Shaping a nanobody against a Eubacteriales phosphoesterase

A tyrosine on a loop is the landmark of this site on the Eubacteriales phosphoesterase. Beside it run strands that offer a binder both side chains to rest against and backbone groups for hydrogen bonding.

The target sequence is: MIRALILSDIHGEENNLRWLLEEVWKQVGPIDAYICLGDGVRDFDRAEAFIRERDPHATMYAVRGNCDFTANHPDRLVIHLGGLKIYMTHGHIHRVKSGLDYLYGAARAEGVDIALYGHTHRANVEYTQPWMINPGAAQDDCCAMLEIENSKPHVKMISLGFK

The starting nanobody is: AVQLQASGGGFVQPGGSLRLSCAASGFTFLIQAMGWFRQAPGKEREFVSAIEVVVGNTYYADSVKGRFTISRDNSKNTVYLQMNSLRAEDTATYYCAAATSLSYELPNPEVYDYWGQGTQVTVSS

Backbone model:
Amino acid sequence: MIRALILSDIHGEENNLRWLLEEVWKQVGPIDAYICLGDGVRDFDRAEAFIRERDPHATMYAVRGNCDFTANHPDRLVIHLGGLKIYMTHGHIHRVKSGLDYLYGAARAEGVDIALYGHTHRANVEYTQPWMINPGAAQDDCCAMLEIENSKPHVKMISLGFK
Amino acid sequence: AVQLQASGGGFVQPGGSLRLSCAASGFTFLIQAMGWFRQAPGKEREFVSAIEVVVGNTYYADSVKGRFTISRDNSKNTVYLQMNSLRAEDTATYYCAAATSLSYELPNPEVYDYWGQGTQVTVSS
Repeated sequence: MIRALILSDIHGEENNLRWLLEEVWKQVGPIDAYICLGDGVRDFDRAEAFIRERDPHATMYAVRGNCDFTANHPDRLVIHLGGLKIYMTHGHIHRVKSGLDYLYGAARAEGVDIALYGHTHRANVEYTQPWMINPGAAQDDCCAMLEIENSKPHVKMISLGFK
Repeated sequence: AVQLQASGGGFVQPGGSLRLSCAASGFTFLIQAMGWFRQAPGKEREFVSAIEVVVGNTYYADSVKGRFTISRDNSKNTVYLQMNSLRAEDTATYYCAAATSLSYELPNPEVYDYWGQGTQVTVSS
């Protein structure tokens, strides 16, 4: 089984990110990949040492959001996890606040199984082709766990509420 | 472990209404979706409805769409099935179930990890 934690929209809440990670770690075994969908890529990168204390071999992936003004991260990325092809974007380049049509088009053109997006701060999951997953905002204690076994994806939507 | 307690079944005339409840207890933080299935004597178990805990997406079998409404009380870990315009073919034992992960297969009973004991719904003149 491959386990990937999906985060988005940290918005400078570095201490909250550390708390969210600790709460997630209480509930799951080893995490193979950590994914940041933008608007806080600096906070995500700064958490690397903290993450590697728990998951020393994890792969970290990140894309830039519209608020990541000085980041050198790509606007989009295609990754492979557990035999699945996964599209990563913050979603601002596809205008996801106005609907998912542009993102569907981009993801279909790449031939992916799953498209991951953020930006709206609203958790969402749609089992279309590709699957569409928004983890919600990490600043709001939301994230998602993608688990892949025998090339079959399962998702857990996590919302921990106020702290 | 998660325990599910279904209630609210009973006898009703055609065209009537019933409201089923499913209360979850134990490790309820594991629950990602809750669903209703039904089984009439001599028939296979069939999907009725499901609701996702975090996002709130709802799903209905075609045979109940427009007549049944699934809802959830977030504070109580309780799911309700409001059944209106009941018909004789709705007669069955109704089971609630909980899934600990989400996939495209929520109508498939095999993706549900926890099951409640059934509650009987009988629609007859």

Residues are numbered sequentially along each chain, not by an antibody scheme. Every structure and outcome here comes from comparing computed models, and none is measured.

At the start, the target's loop tyrosine, Y127, meets the binder's E52 in CDR2 and Y104 in CDR3. Binder residues Q32, N57 and L102 hydrogen bond to the target backbone at M157, V125 and V155, respectively.

Trial 1 introduces F29→H + N57→G + Y59→Q + Y104→W, and the nanobody is predicted to bind less readily. Beforehand, F29 rests on target Q27, N57 bonds to target V125, and Y104 lies against target Y127, which Y59 only grazes. The variant cannot be placed reliably, and no single mutation can be blamed.

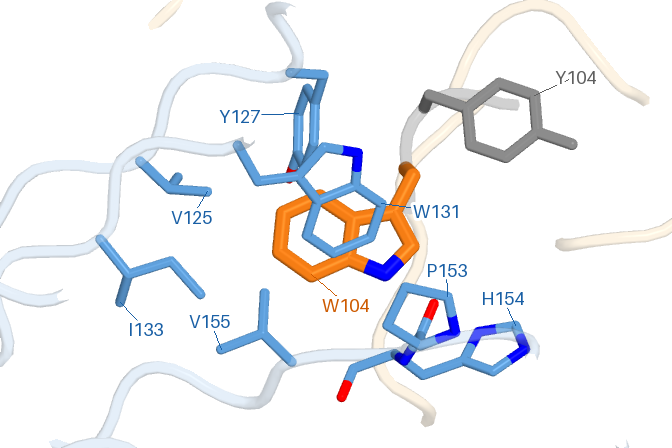
Y104→W overlaid on the earlier pose, with the old side chain gray, the new one orange, and target residues including Y127 and W131 blue. These views use one predicted model apiece and draw its polar contacts as dashes; the text follows the consensus of the predictions, so the two can differ.

Trial 2 makes N57→I alone, and computed binding weakens relative to the start. There is no dependable pose to inspect, but isoleucine's side chain cannot hydrogen bond to the backbone of target V125, which plausibly accounts for the loss.

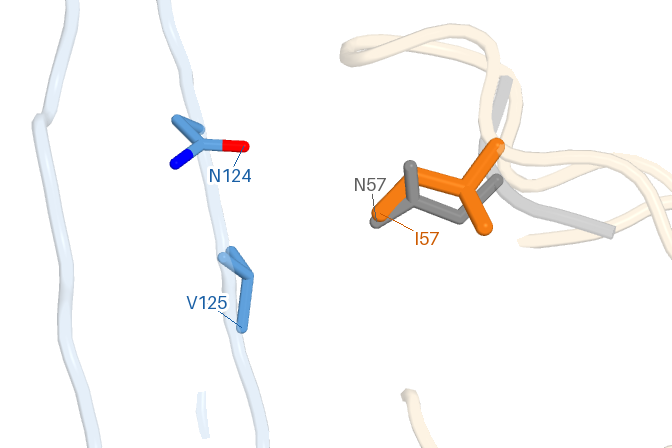
N57→I beside target N124 and V125.

With Y104→D in trial 3, affinity is expected to rise greatly. The tyrosine lay against target Y127, whereas the aspartate contacts both Y127 and W131. A shorter side chain may let this part of CDR3 settle closer to the target's rings, though charge could also matter. This becomes the best design so far.

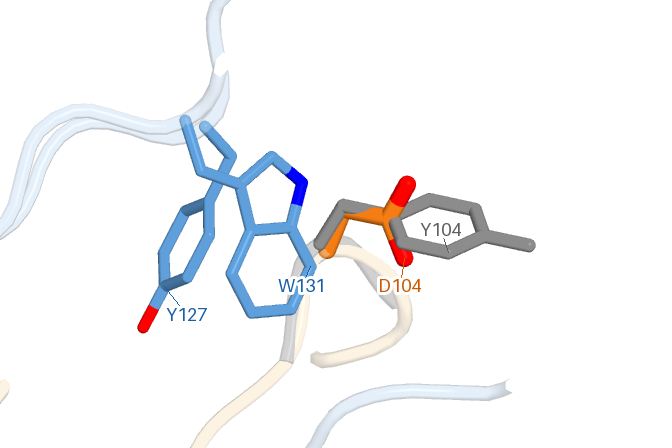
Y104→D with target Y127 and W131.

In trial 4, V55→Y + N57→V makes predicted binding much weaker. In CDR2, V55 had nestled against target A123, N124 and M157, and N57 had bonded to target V125. The variant finds no convincing pose, perhaps through crowding by the tyrosine, loss of the amide, or both.

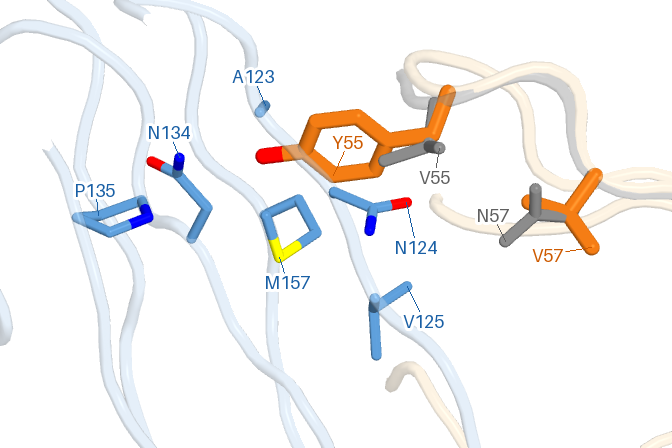
V55→Y + N57→V overlaid on the earlier pose, near target A123, N124, V125 and M157.

Modelled engagement by the S103→T variant of trial 5 is about unchanged. This CDR3 serine only brushes target Y127, W131, P153 and H154, while threonine leans properly on H154. The added methyl group seems to buy little, and serine stays.

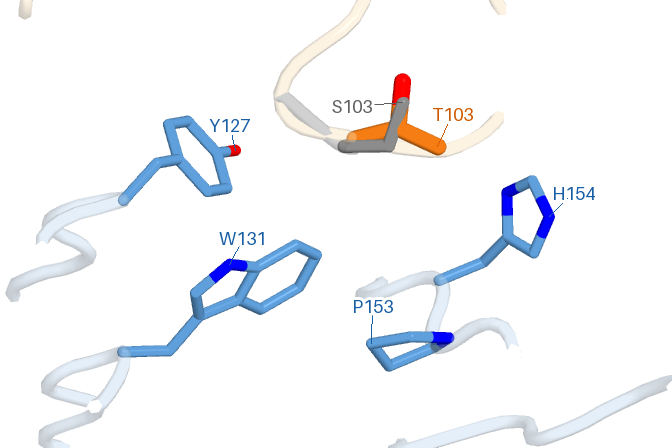
S103→T among target Y127, W131, P153 and H154.

Carrying S101→R in trial 6, the nanobody is predicted to bind about as before. Arginine keeps the serine's contact with target K156, adds target H154 and forms a salt bridge with target E147. The cost of ordering and desolvating a long charged side chain may offset those gains. The mutation is not kept.

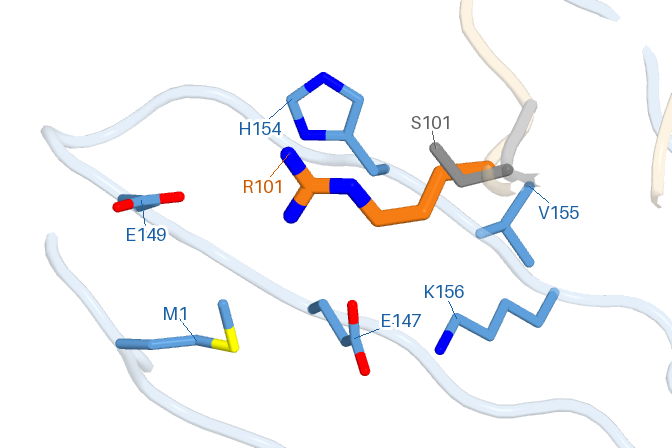
S101→R with target E147, H154 and K156.

Trial 7 makes S101→V, and computed binding falls far below the best design so far. Valine still touches target K156 and adds target H154, so the contacts do not explain the drop.

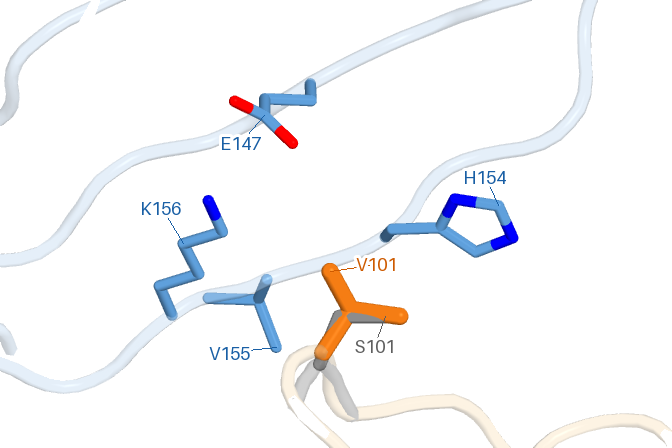
S101→V beside target H154, V155 and K156.

With Q32→W + S101→V in trial 8, affinity is expected to fall sharply. Q32 in CDR1 had lain along target K156 and M157 while bonding to the M157 backbone, and the variant has no trustworthy pose. Since the valine is already damaging alone, the tryptophan's share is unknown.

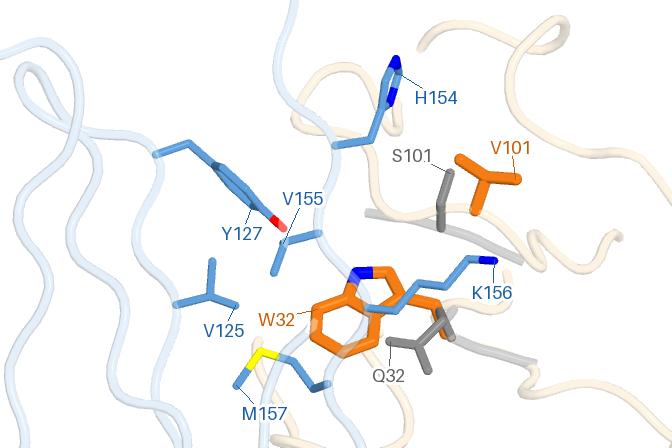
Q32→W + S101→V overlaid on the earlier pose, near target H154, K156 and M157.

In trial 9, Q32→V + Y59→T + L102→V + S103→I makes predicted binding much weaker. The set removes the Q32 amide and the Y59 ring, which by now rests on target Y127. It also enlarges the lightly engaged S103 and shortens L102, which lies against target V155 and pairs with it backbone to backbone. No reliable complex emerges, and the effects cannot be separated.

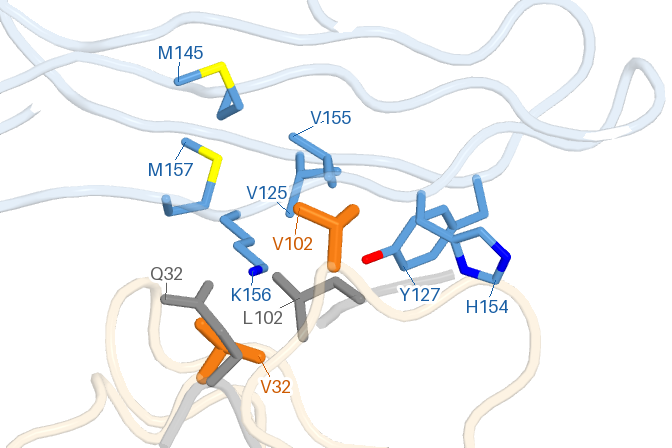
L102→V + Q32→V overlaid on the earlier pose, near target V155, K156 and M157.

Modelled engagement by the A33→R + V54→I variant of trial 10 strengthens. In CDR1, alanine had no steady contact, whereas arginine reaches out to hydrogen bond with target Y127. In CDR2, isoleucine keeps the valine's contact with target M157 and extends to target S159. Binder E52 and L106 also come to rest against Y127. Added reach at either position could be responsible, and both mutations are carried forward.

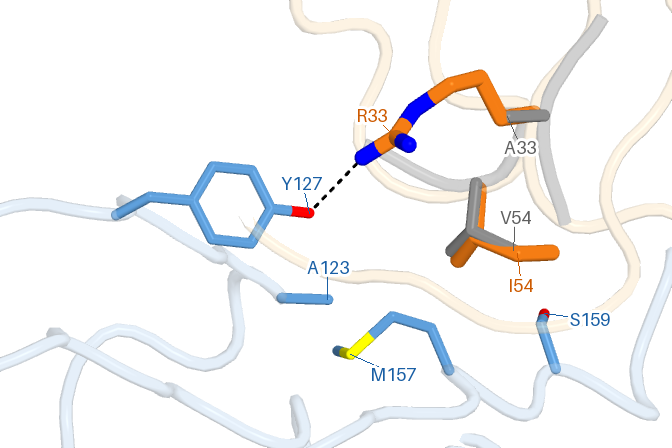
V54→I + A33→R with target A123, Y127, M157 and S159.

Given Q32→Y in trial 11, the nanobody is predicted to bind far less readily. It cannot be docked with any certainty, and this time position 32 alone is responsible. A rigid ring probably cannot reproduce the way glutamine lies along target K156 and M157 while presenting its amide to the backbone.

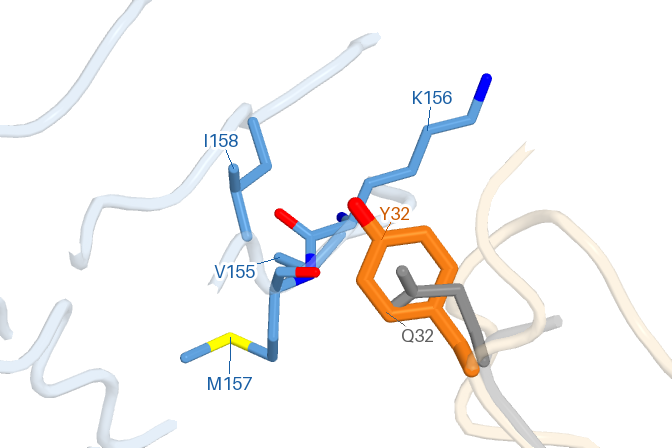
Q32→Y overlaid on the earlier pose, against target V155 through I158.

Trial 12 combines Q32→W + I54→S + T100→Y + L102→F, and computed binding is greatly weakened. Rings replace Q32, T100, which barely reaches target K156, and L102, which here touches target Y127 and V155. Serine also removes the hydrophobic bulk facing target M157 and S159. Crowding and lost packing are both plausible, but there is no settled pose to check.

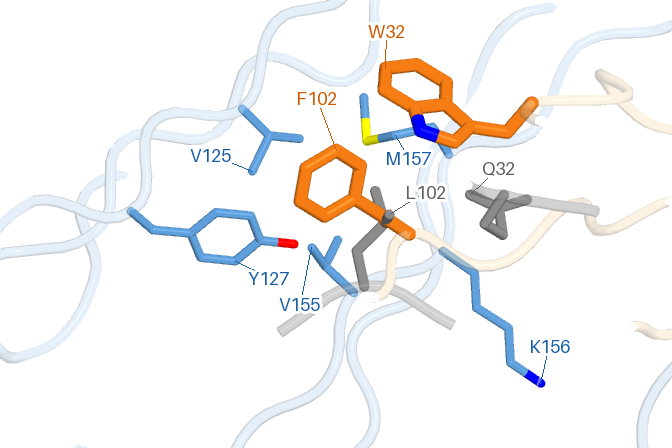
L102→F + Q32→W with target Y127, V155, K156 and M157.

With Y59→F + S101→T + S103→T + L106→Y in trial 13, affinity is expected to increase. F59 keeps a ring on target Y127. T101 retains target K156, adds target H154 and hydrogen bonds to the backbone of target V155. T103 also settles on H154, while Y106 gives up the leucine's contact with Y127. A closer fit of CDR3 along the target strand may explain the gain, although S103→T was neutral alone and no mutation can be singled out. All four enter the best design so far.

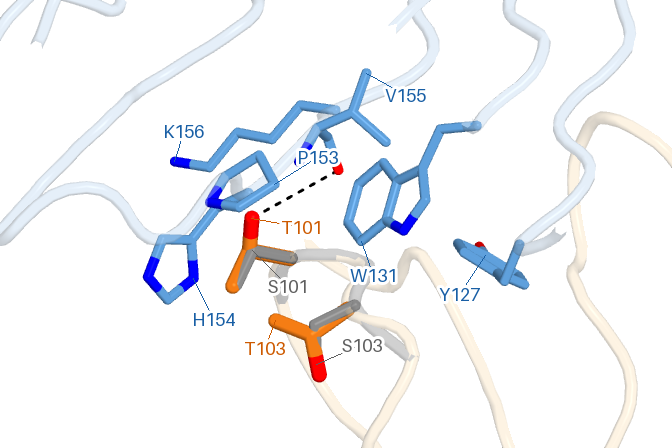
S101→T + S103→T along target P153, H154, V155 and K156.

Modelled engagement by the T101→A variant of trial 14 holds about steady. Alanine still touches target H154 and K156 but loses the hydrogen bond to target V155, which suggests that this bond contributes little. Threonine is retained.

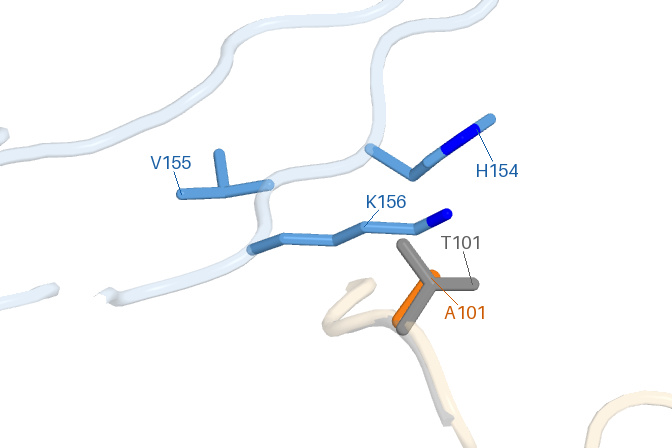
T101→A beside target H154, V155 and K156.

Bearing F59→Y + T100→D + T101→A + D104→P in trial 15, the nanobody is predicted to bind far less readily. Y59 only skims target Y127, and binder E52 no longer packs against that ring. D100 remains marginal at target K156, A101 loses the threonine's hydrogen bond, and P104 still touches target Y127 and W131. The looser fit around Y127 or proline's constraint on the loop may be at fault, since the alanine alone was tolerated.

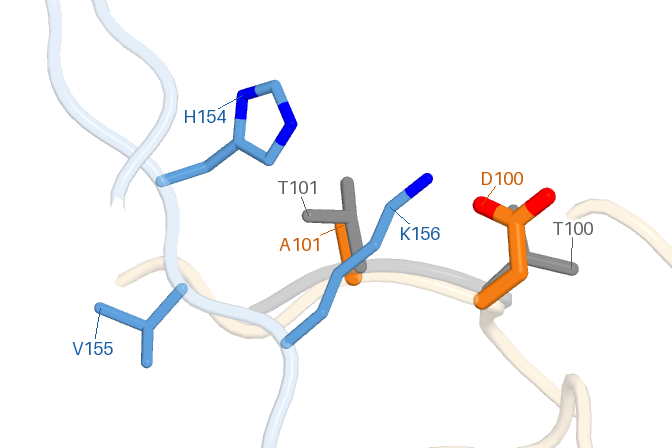
T101→A + T100→D beside target H154, V155 and K156.

Trial 16 applies Q32→Y to the best design so far, and computed binding is again greatly weakened. The glutamine's hold on target K156 and M157 gives way to an uncertain pose, so the revised CDR3 apparently cannot compensate.

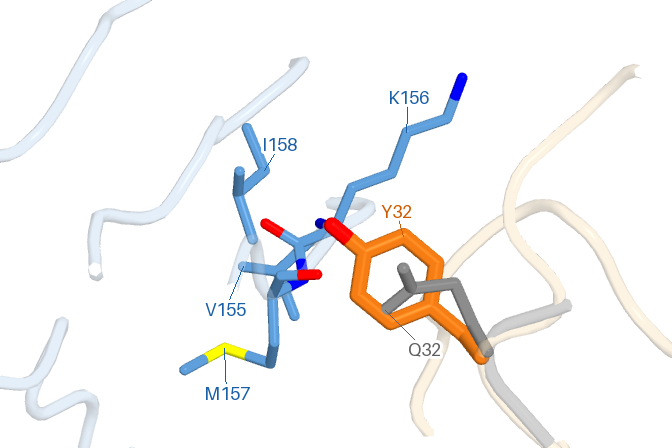
Q32→Y overlaid on the earlier pose, near target K156 and M157.

With N57→D + T101→R + L102→T + D104→Y in trial 17, affinity is expected to drop steeply. These mutations alter the binder's partners for target V125 and for the target strand from H154 to K156, and they undo the favorable aspartate at target Y127 and W131. That reversal probably contributes, but without a credible pose the explanation stays open.

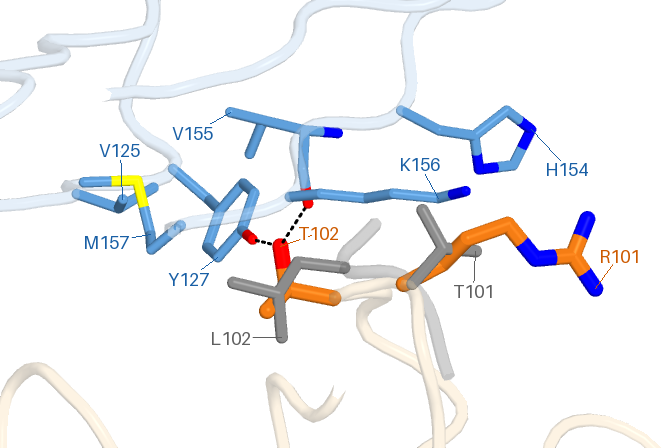
L102→T + T101→R with target Y127, H154, V155 and K156.

Modelled engagement by the R33→F + I54→V + F59→M + L102→V variant of trial 18 falls off sharply. The set takes away the arginine and the ring that met target Y127, and it trims the side chains facing target M157, S159 and V155. The variant has no well-defined placement, and any of these losses could matter.

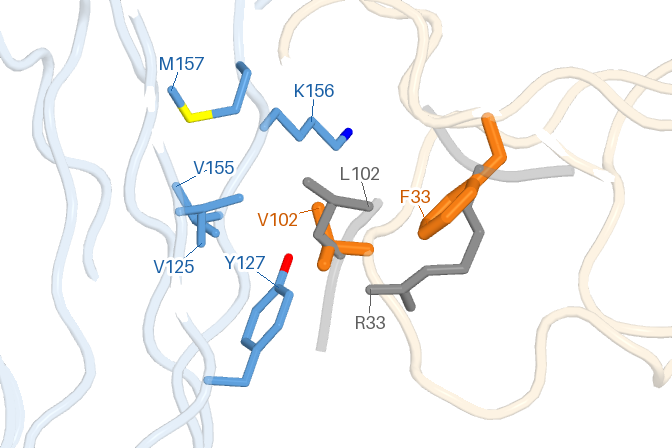
L102→V + R33→F with target V125, Y127 and V155.

The best design overall is that of trial 13, which carries A33→R + V54→I + Y59→F + S101→T + S103→T + Y104→D + L106→Y. Its interface is modelled with confidence, and it is predicted to bind far better than the start.

Its sequence is: AVQLQASGGGFVQPGGSLRLSCAASGFTFLIQRMGWFRQAPGKEREFVSAIEVIVGNTFYADSVKGRFTISRDNSKNTVYLQMNSLRAEDTATYYCAAATTLTDEYPNPEVYDYWGQGTQVTVSS

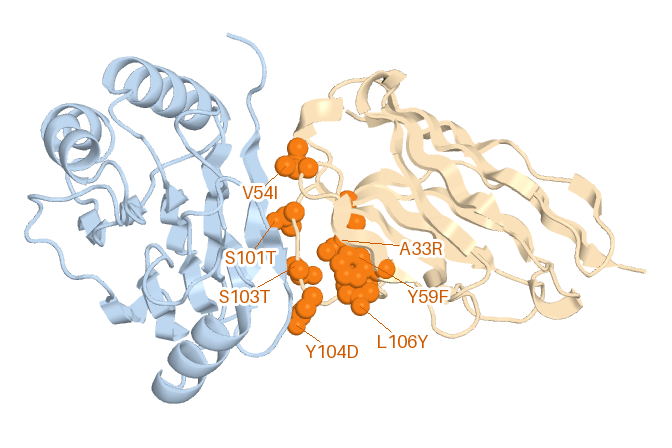
The final complex, with the target pale blue, the binder pale orange and the side chains that differ from the start as orange spheres.

The predictions favor a binder that hydrogen bonds to the target's backbone and surrounds its loop tyrosine. For the backbone, that means glutamine at binder position 32 for target M157, asparagine at 57 for target V125, and leucine at 102 pairing with target V155, although the leucine was only ever replaced alongside other mutations. Around target Y127, they favor hydrogen bonds from binder R33 and E52, a ring at 59, and above all aspartate at 104, which also reaches target W131 and gives the only gain traced to a single mutation.

Aliphatic side chains at binder positions 54 and 55 suit the surface around target M157. Threonines at 101 and 103 fit against target H154, though alanine does about as well at 101. The models argue against tyrosine at 32 or 104, isoleucine at 57 and valine at 101, and more tentatively against any other replacement of Q32, N57 or L102. An added contact, even a salt bridge, is not by itself enough to improve predicted binding.